The target is a response regulator receiver domain-containing protein from Friedmanniella.

Target sequence: MIRVLVADDHPFVRAGVAELLKSAEGVELVGQCADGAEVVQVADALEPDVIVMDVDTPVQSGFEATRQLMSRHPDLRVIILSVSVVTGGGPAMAARAGAVGYILKGQPAHLLEAVRAVAAGGTAWPPTFTPPTNEAEPGR

Starting nanobody, numbered sequentially along the chain: QVQLQESGGGLVQAGGSLRLSCAVSGITVSDAQMYWYRQAPGKQRELVAIIETNGRLAYADSAKGRFTISRDNTKNTVYLQMDNLKPEDTAVYYCNANDIADLYWGQGTQVTVSS

This is the structural model for those sequences.
């Protein structure tokens, strides 16, 4: 059972992601929060396996929350959910923050596949992105 | 329409106790993940406690051993029992419901702990 926490401040996107995850076999939605600042506290309390993190606005707070999460929970798997891969250097910033995946909001089937892949110790990057190789990725 | 109404706040001496209530209408509390947060002036809102839909409880470090979250499904109400209160617990306390459709917030109830 993969325990998932969703952090997204857009109510329709959050509800759509929550519905997708609740319908999936082997996946449990253990919580939701709307604010990148709150996700660290909620993750400490709930101890999820995977976090789906929205960083579209403000982008910086989601990446900073990811850094904090990884410093506290090195085995945690974070997937960034975004509207674009080509602006702001998003996937590169996500990888630098310690995320293990980056998924577009318009591709919900890719999100569930990504959750399963990262929970198994893999990654979920866009095909056009090659993650940096000079820093060790967290195990798993 | 969903409404959350906190009550039970007030002024209490350090070492004392309060019980906060969050009365909920428009959704069933056992179908939602229910949260208590608090926010002191000039600080970011911080988590206090969670009760998950399956009844599993989770607490922030600042609340462990002193605070207890619970719910009463017949009254559709969530509680926060706060014992051994300290001046640093002074804040507005907010109830939050995580429903599949949306997140809902109450208006908050003030808790003031005097030394």
């Amino acid at each position: 059972m993969i325990r998932v926490l969703v952090a997204d401040d857009h109510p329709f996107v959050r509800a759509g992601v929550a519905e997708l995850l609740k319908s999936a076999e082997g996946v449990e939605l253990v919580g939701q929060c709307a604010d990148g600042a709150e996700v660290v506290q909620v993750a400490d309390a709930l101890e999820p396996d995977v976090i789906v993190m929205d960083v579209d606005t403000p982008v910086q707070s989601g990446f900073e929350a990811t850094r904090q999460l990884m410093s506290r929970h090195p085995d945690l798997r974070v997937i960034i959910l975004s509207v674009s891969v080509v602006t702001g250097g998003g996937p590169a910033m996500a990888a630098r923050a310690g995320a293990v995946g980056y998924i577009l909001k318009g591709q919900p089937a890719h999100l569930l596949e990504a959750v399963r892949a990262v929970a198994a110790g893999g990654t979920a990057w866009p095909p056009t992105f090659t993650p940096p190789t000079n820093e060790a990725e967290p195990g798993r | 329409q969903v409404q959350l109404q906190e009550s039970g706040g007030g002024l209490v001496q350090a070492g004392g106790s309060l019980r906060l209530s969050c009365a909920v209408s428009g959704i069933t509390v056992s179908d939602a993940q229910m949260y208590w947060y608090r926010q002191a002036p000039g600080k970011q809102r911080e988590l206090v406690a969670i009760i998950e839909t399956n009844g599993r409880l989770a607490y922030a470090d600042s609340a462990k051993g002193r605070f207890t979250i619970s719910r009463d499904n017949t009254k559709n109400t969530v509680y926060l029992q706060m014992d051994n209160l300290k001046p640093e617990d002074t804040a507005v306390y907010y109830c939050n419901a995580n429903d599949i459709a949306d997140l809902y917030w109450g208006q908050g109830t003030q808790v003031t702990v005097s030394s």

All structures and effects described here are computed by a structure prediction model, and real binding may differ.

## Round 1: positions 59 and 102

The binder's Tyr59, in CDR2, only grazes the target's Ala45, while its Asp102, in CDR3, forms a salt bridge with the target's Arg14. What happens with Tyr59→His and Asp102→Arg together?

Prediction: Computed binding goes down sharply, and the model cannot place the binder reliably. Arg102 would probably repel Arg14, though the two swaps cannot be judged separately. The starting design remains the baseline.

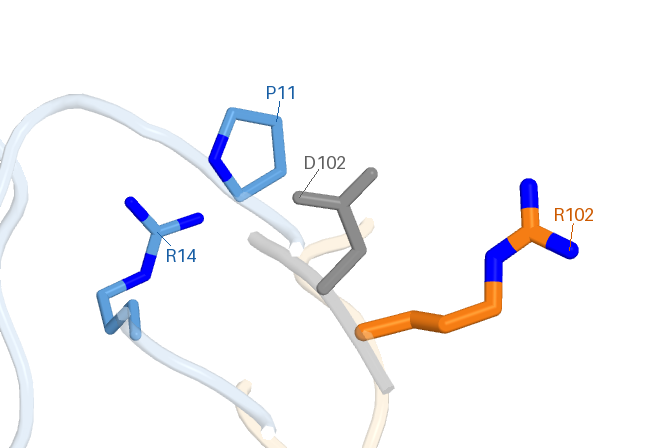
Asp102→Arg near the target's Pro11 and Arg14, with the old side chain gray, the new one orange and target residues blue. In every panel, a dashed line is a polar contact in that particular model; the description keeps to bonds found in a majority of the models.

## Round 2: position 102

Asp102→Glu keeps the negative charge facing the target's Arg14 and adds one carbon. How does that fare?

Prediction: The swap is predicted to diminish binding and is dropped. With the binder's placement again uncertain, one can only infer that this salt bridge depends on reach as well as charge.

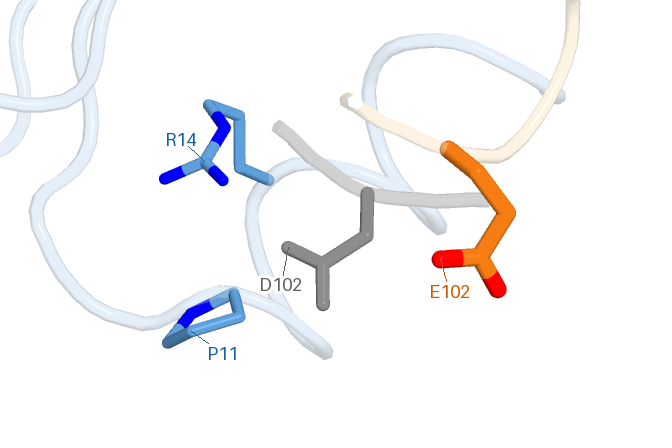
Asp102→Glu with the target's Pro11 and Arg14.

## Round 3: position 33

In CDR1, Gln33 hydrogen-bonds to the backbone of the target's Leu29. What does Gln33→Leu do?

Prediction: The design is far less likely to bind, by the model, which finds no dependable arrangement for the complex. Leucine is similar in size but lacks the polar amide, a plausible cause. Gln33 stays.

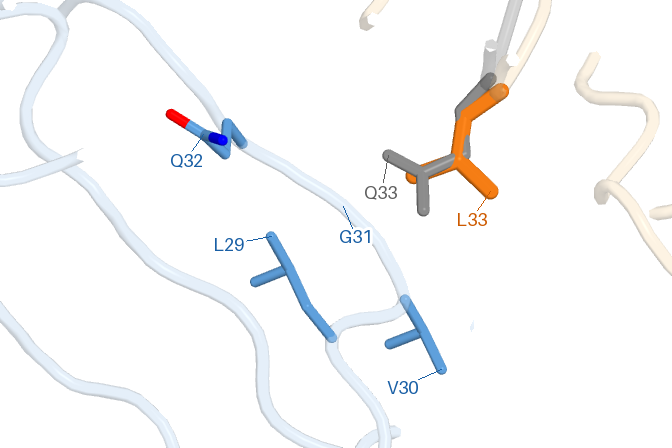
Gln33→Leu with the target's Leu29, Val30, Gly31 and Gln32.

## Round 4: position 54

Asn54, in CDR2, brushes the target's Glu28. Does Asn54→Ser make a difference?

Prediction: Computed binding goes up, and this design becomes the baseline. Serine is just as loosely in touch with Glu28, but the binder's Gln33, Glu52 and Ala58 now rest against the target's Gly31, Val30 and Leu46, respectively. The smaller side chain may let the neighboring loops settle closer.

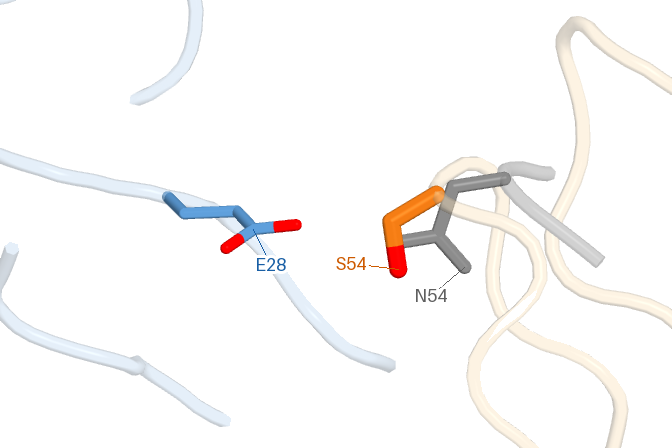
Asn54→Ser with the target's Glu28.

## Round 5: positions 98 and 103

In CDR3, Asn98 lies against the target's Gln32 and hydrogen-bonds to its backbone, while Leu103 contacts the target's Arg14, Gln32 and Ala34. What follows from Asn98→Arg with Leu103→Ala?

Prediction: The pair is predicted to boost binding, and both swaps enter the baseline. Arg98 keeps the Gln32 contacts, reaches the target's Cys33 and forms a salt bridge with its Glu38, although it also nears the positive Arg14. Ala103 hardly reaches Arg14. The new charge pair may outweigh the lost packing, but neither swap is tested alone.

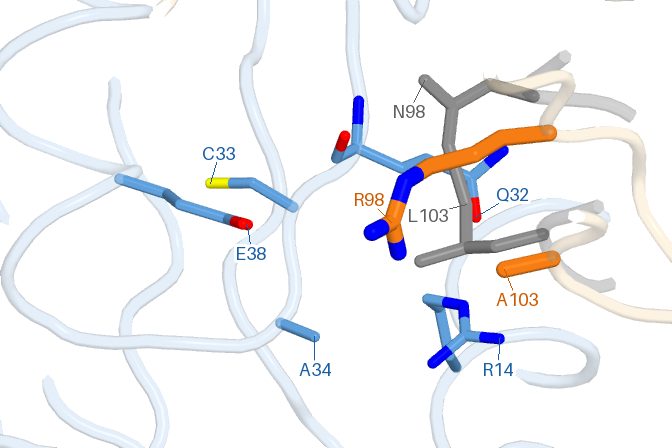
Asn98→Arg and Leu103→Ala with the target's Arg14, Gln32, Cys33, Ala34 and Glu38.

## Round 6: positions 98 and 103

Arg98 now engages the target's Gln32, Cys33 and Glu38, and Ala103 skims its Arg14. What about Arg98→Asn with Ala103→Phe?

Prediction: This combination is predicted to be harmful, so the baseline stands. Asn98 holds on to Gln32 but gives up the Glu38 salt bridge, and Phe103 leans on Gln32 and Cys33 instead of Arg14. The missing bridge, the bulky ring or both could be responsible.

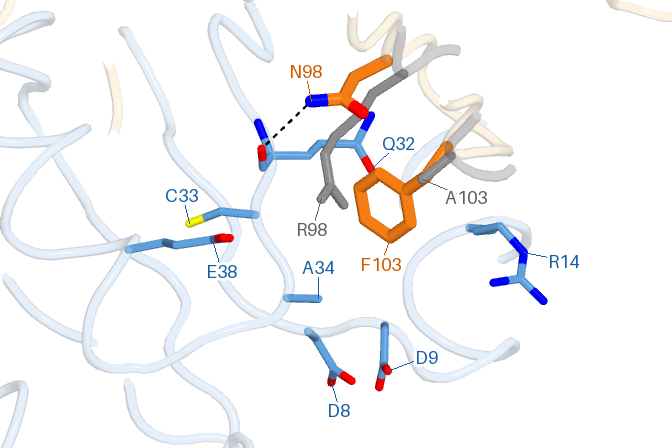
Arg98→Asn and Ala103→Phe with the target's Asp8, Asp9, Arg14, Gln32, Cys33, Ala34 and Glu38.

## Round 7: position 103

With Arg98 in place and Ala103 only just meeting the target's Arg14, what does Ala103→Ile bring?

Prediction: The design is more likely to bind, by the model, and takes over as the baseline. Ile103 sits against Arg14, whose carbon stem plausibly suits a nonpolar partner. The binder's Tyr37 gains a hydrogen bond to the target's Glu38, and its Ile100 reaches the target's Ala18. Arg98 moves away from Arg14 and Cys33, while the binder's Arg45 loses its salt bridge with Glu38.

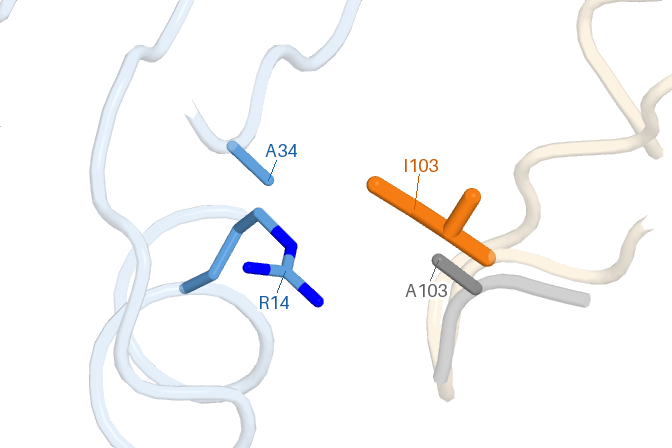
Ala103→Ile with the target's Arg14 and Ala34.

## Round 8: position 56

Arg56, in CDR2, lies against the target's Arg3 despite their like charges, and hydrogen-bonds to the backbone of the target's Leu46. How does Arg56→Lys compare?

Prediction: Computed binding is about the same, and Arg56 is retained. Lysine remains near Arg3 without the packing or the hydrogen bond, suggesting that those contacts contribute little.

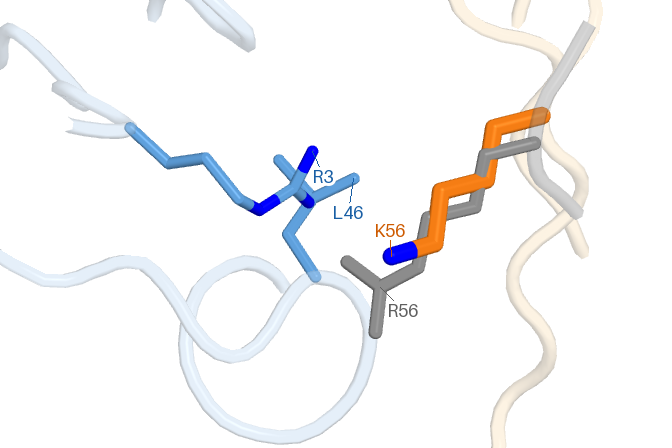
Arg56→Lys with the target's Arg3 and Leu46.

## Round 9: position 33

Gln33 now hydrogen-bonds to the target's Leu29 backbone and Gln32, and lies along its Val30 and Gly31. What is the effect of Gln33→Tyr?

Prediction: A large drop in computed binding rules the swap out. Tyrosine keeps the Leu29 bond and covers Leu29 through Gly31, but loses the Gln32 bond. Despite new contacts from the binder's Arg45 and Ile100, the salt bridge from Asp102 to the target's Arg14 also breaks. The ring may shift how the whole binder sits.

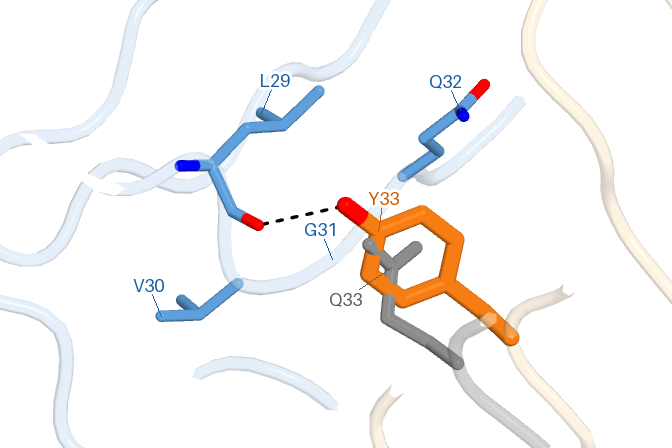
Gln33→Tyr with the target's Leu29, Val30, Gly31 and Gln32.

## Round 10: position 32

The binder's Ala32, in CDR1, has no lasting contact with the target. Does Ala32→Tyr matter?

Prediction: It is predicted to be very harmful and is discarded. Tyrosine finds no stable partner either, and although Ile100 gains the target's Ala15, three binder-to-target contacts vanish: Gln33 to Gln32, Glu52 to Val30 and Asp102 to Arg14. Extra bulk may disturb the loop that presents Gln33.

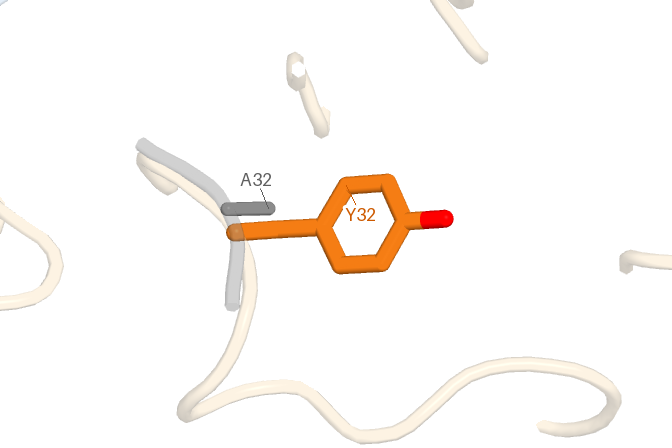
Ala32→Tyr, with no target residue close enough to be drawn.

## Round 11: position 33

Gln33 spans the target's Leu29 to Gln32, hydrogen-bonding at both ends. What happens with Gln33→Ile?

Prediction: The model makes this design much less likely to bind, leaving the baseline unchanged. Isoleucine touches Val30 and Gly31 but forms neither hydrogen bond, and the binder's Tyr35 loses the target's Val42. Taken with leucine and tyrosine, this suggests that the site needs a slim, flexible, polar side chain.

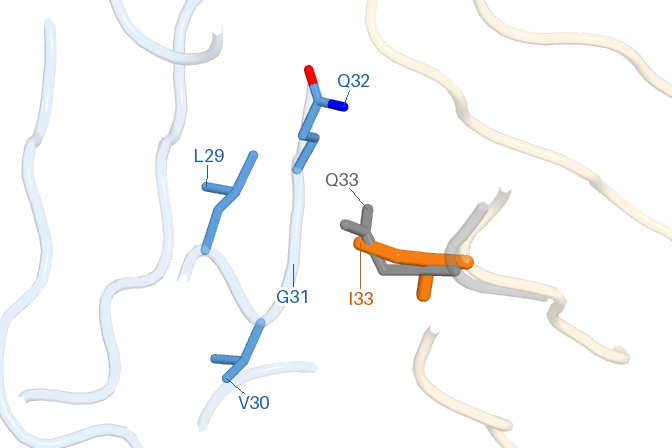
Gln33→Ile with the target's Leu29, Val30, Gly31 and Gln32.

## Round 12: positions 33 and 100

Gln33 bonds to the target's Leu29 and Gln32, while Ile100, in CDR3, nestles against Ala18, Glu19 and Lys22 on a target helix. How does Gln33→Ile fare alongside Ile100→Val?

Prediction: Computed binding goes down, and neither swap is kept. Ile33 contacts Leu29 through Gly31 without hydrogen bonds, Tyr35 again loses Val42, and Val100 keeps Ala18 and Lys22 but not Glu19. The drop is milder than with Gln33→Ile alone, so valine may soften it, though the contacts do not show how.

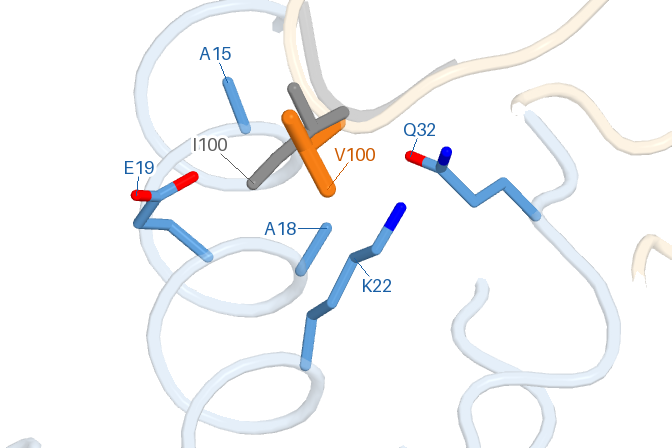
Ile100→Val with the target's Ala15, Ala18, Glu19, Lys22 and Gln32.

## Round 13: position 28

The binder's Thr28, in CDR1, makes no consistent contact with the target. What comes of Thr28→Ser?

Prediction: The swap is predicted to be harmless but brings no gain, so Thr28 stays. Serine also stays clear of the target, and the missing methyl group probably matters little.

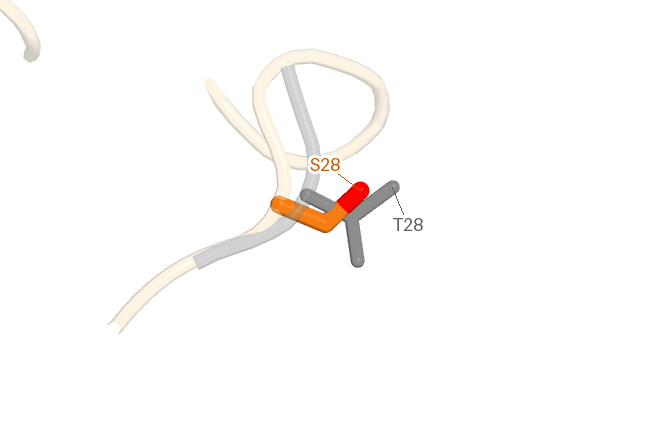
Thr28→Ser, with no target residue close enough to be drawn.

## Round 14: position 103

Ile103 rests against the target's positively charged Arg14. What does a negative charge do here, with Ile103→Glu?

Prediction: It is predicted to diminish binding greatly, and Ile103 is kept. Glutamate ends up near the target's negative Glu38 without pairing with Arg14. The binder's Asp102 loses its Arg14 salt bridge, and Ile100 loses the target's Ala18. Repulsion and lost packing probably displace CDR3.

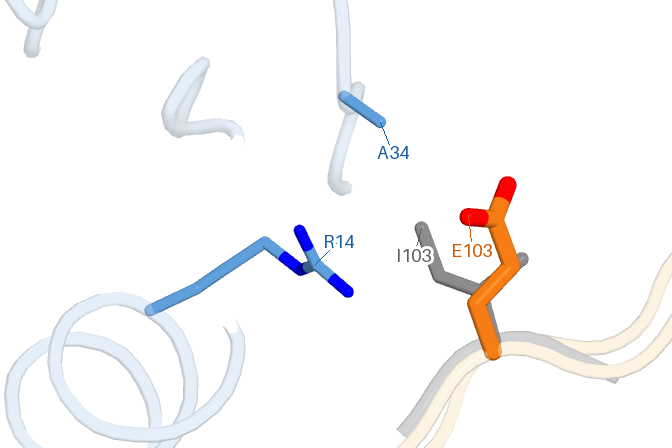
Ile103→Glu with the target's Arg14 and Ala34.

## Round 15: position 99

Asp99, in CDR3, hydrogen-bonds through its own backbone to the target's Gln32. What changes with Asp99→Ser?

Prediction: Computed binding holds roughly steady, and the baseline keeps Asp99. Serine makes the same backbone bond, which likely explains the tolerance.

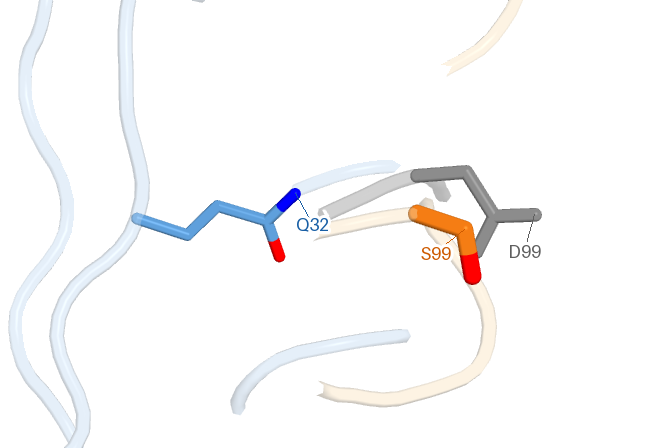
Asp99→Ser with the target's Gln32.

## The resulting design

The best design comes from round 7 and differs from the start by Asn54→Ser, Asn98→Arg and Leu103→Ile. By the model, it is far more likely to bind than the starting nanobody, and its interface is confidently predicted.

Final sequence: QVQLQESGGGLVQAGGSLRLSCAVSGITVSDAQMYWYRQAPGKQRELVAIIETSGRLAYADSAKGRFTISRDNTKNTVYLQMDNLKPEDTAVYYCNARDIADIYWGQGTQVTVSS

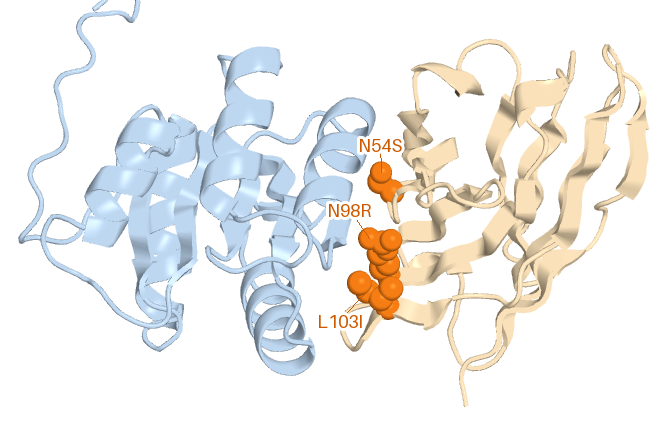
The whole final complex, with the target pale blue, the binder pale orange and side chains that differ from the start as orange spheres.

## What this target wants

The predictions favor hydrogen bonds to the target's strand edge from Leu29 to Gln32, supplied by the binder's Gln33, Tyr35, Arg98 and the backbone at position 99. They also favor matched charges, with the short Asp102 facing the target's Arg14 and, less certainly, Arg98 facing its Glu38. Nonpolar Ile103 suits Arg14, Ile100 covers the adjoining helix, and a small serine is preferred at binder position 54.

The binder's Tyr37, Leu47, Ile50 and Ala58 contact the target's helix from Glu38 to Leu46, and its Glu52 pairs with the target's Arg3, though none of these is varied. Binder positions 28, 56 and 99 tolerate the modest swaps tried.

The predictions argue against replacing Gln33 with nonpolar or aromatic residues, adding bulk at binder position 32, lengthening Asp102 or probably reversing its charge, and placing an acid at position 103.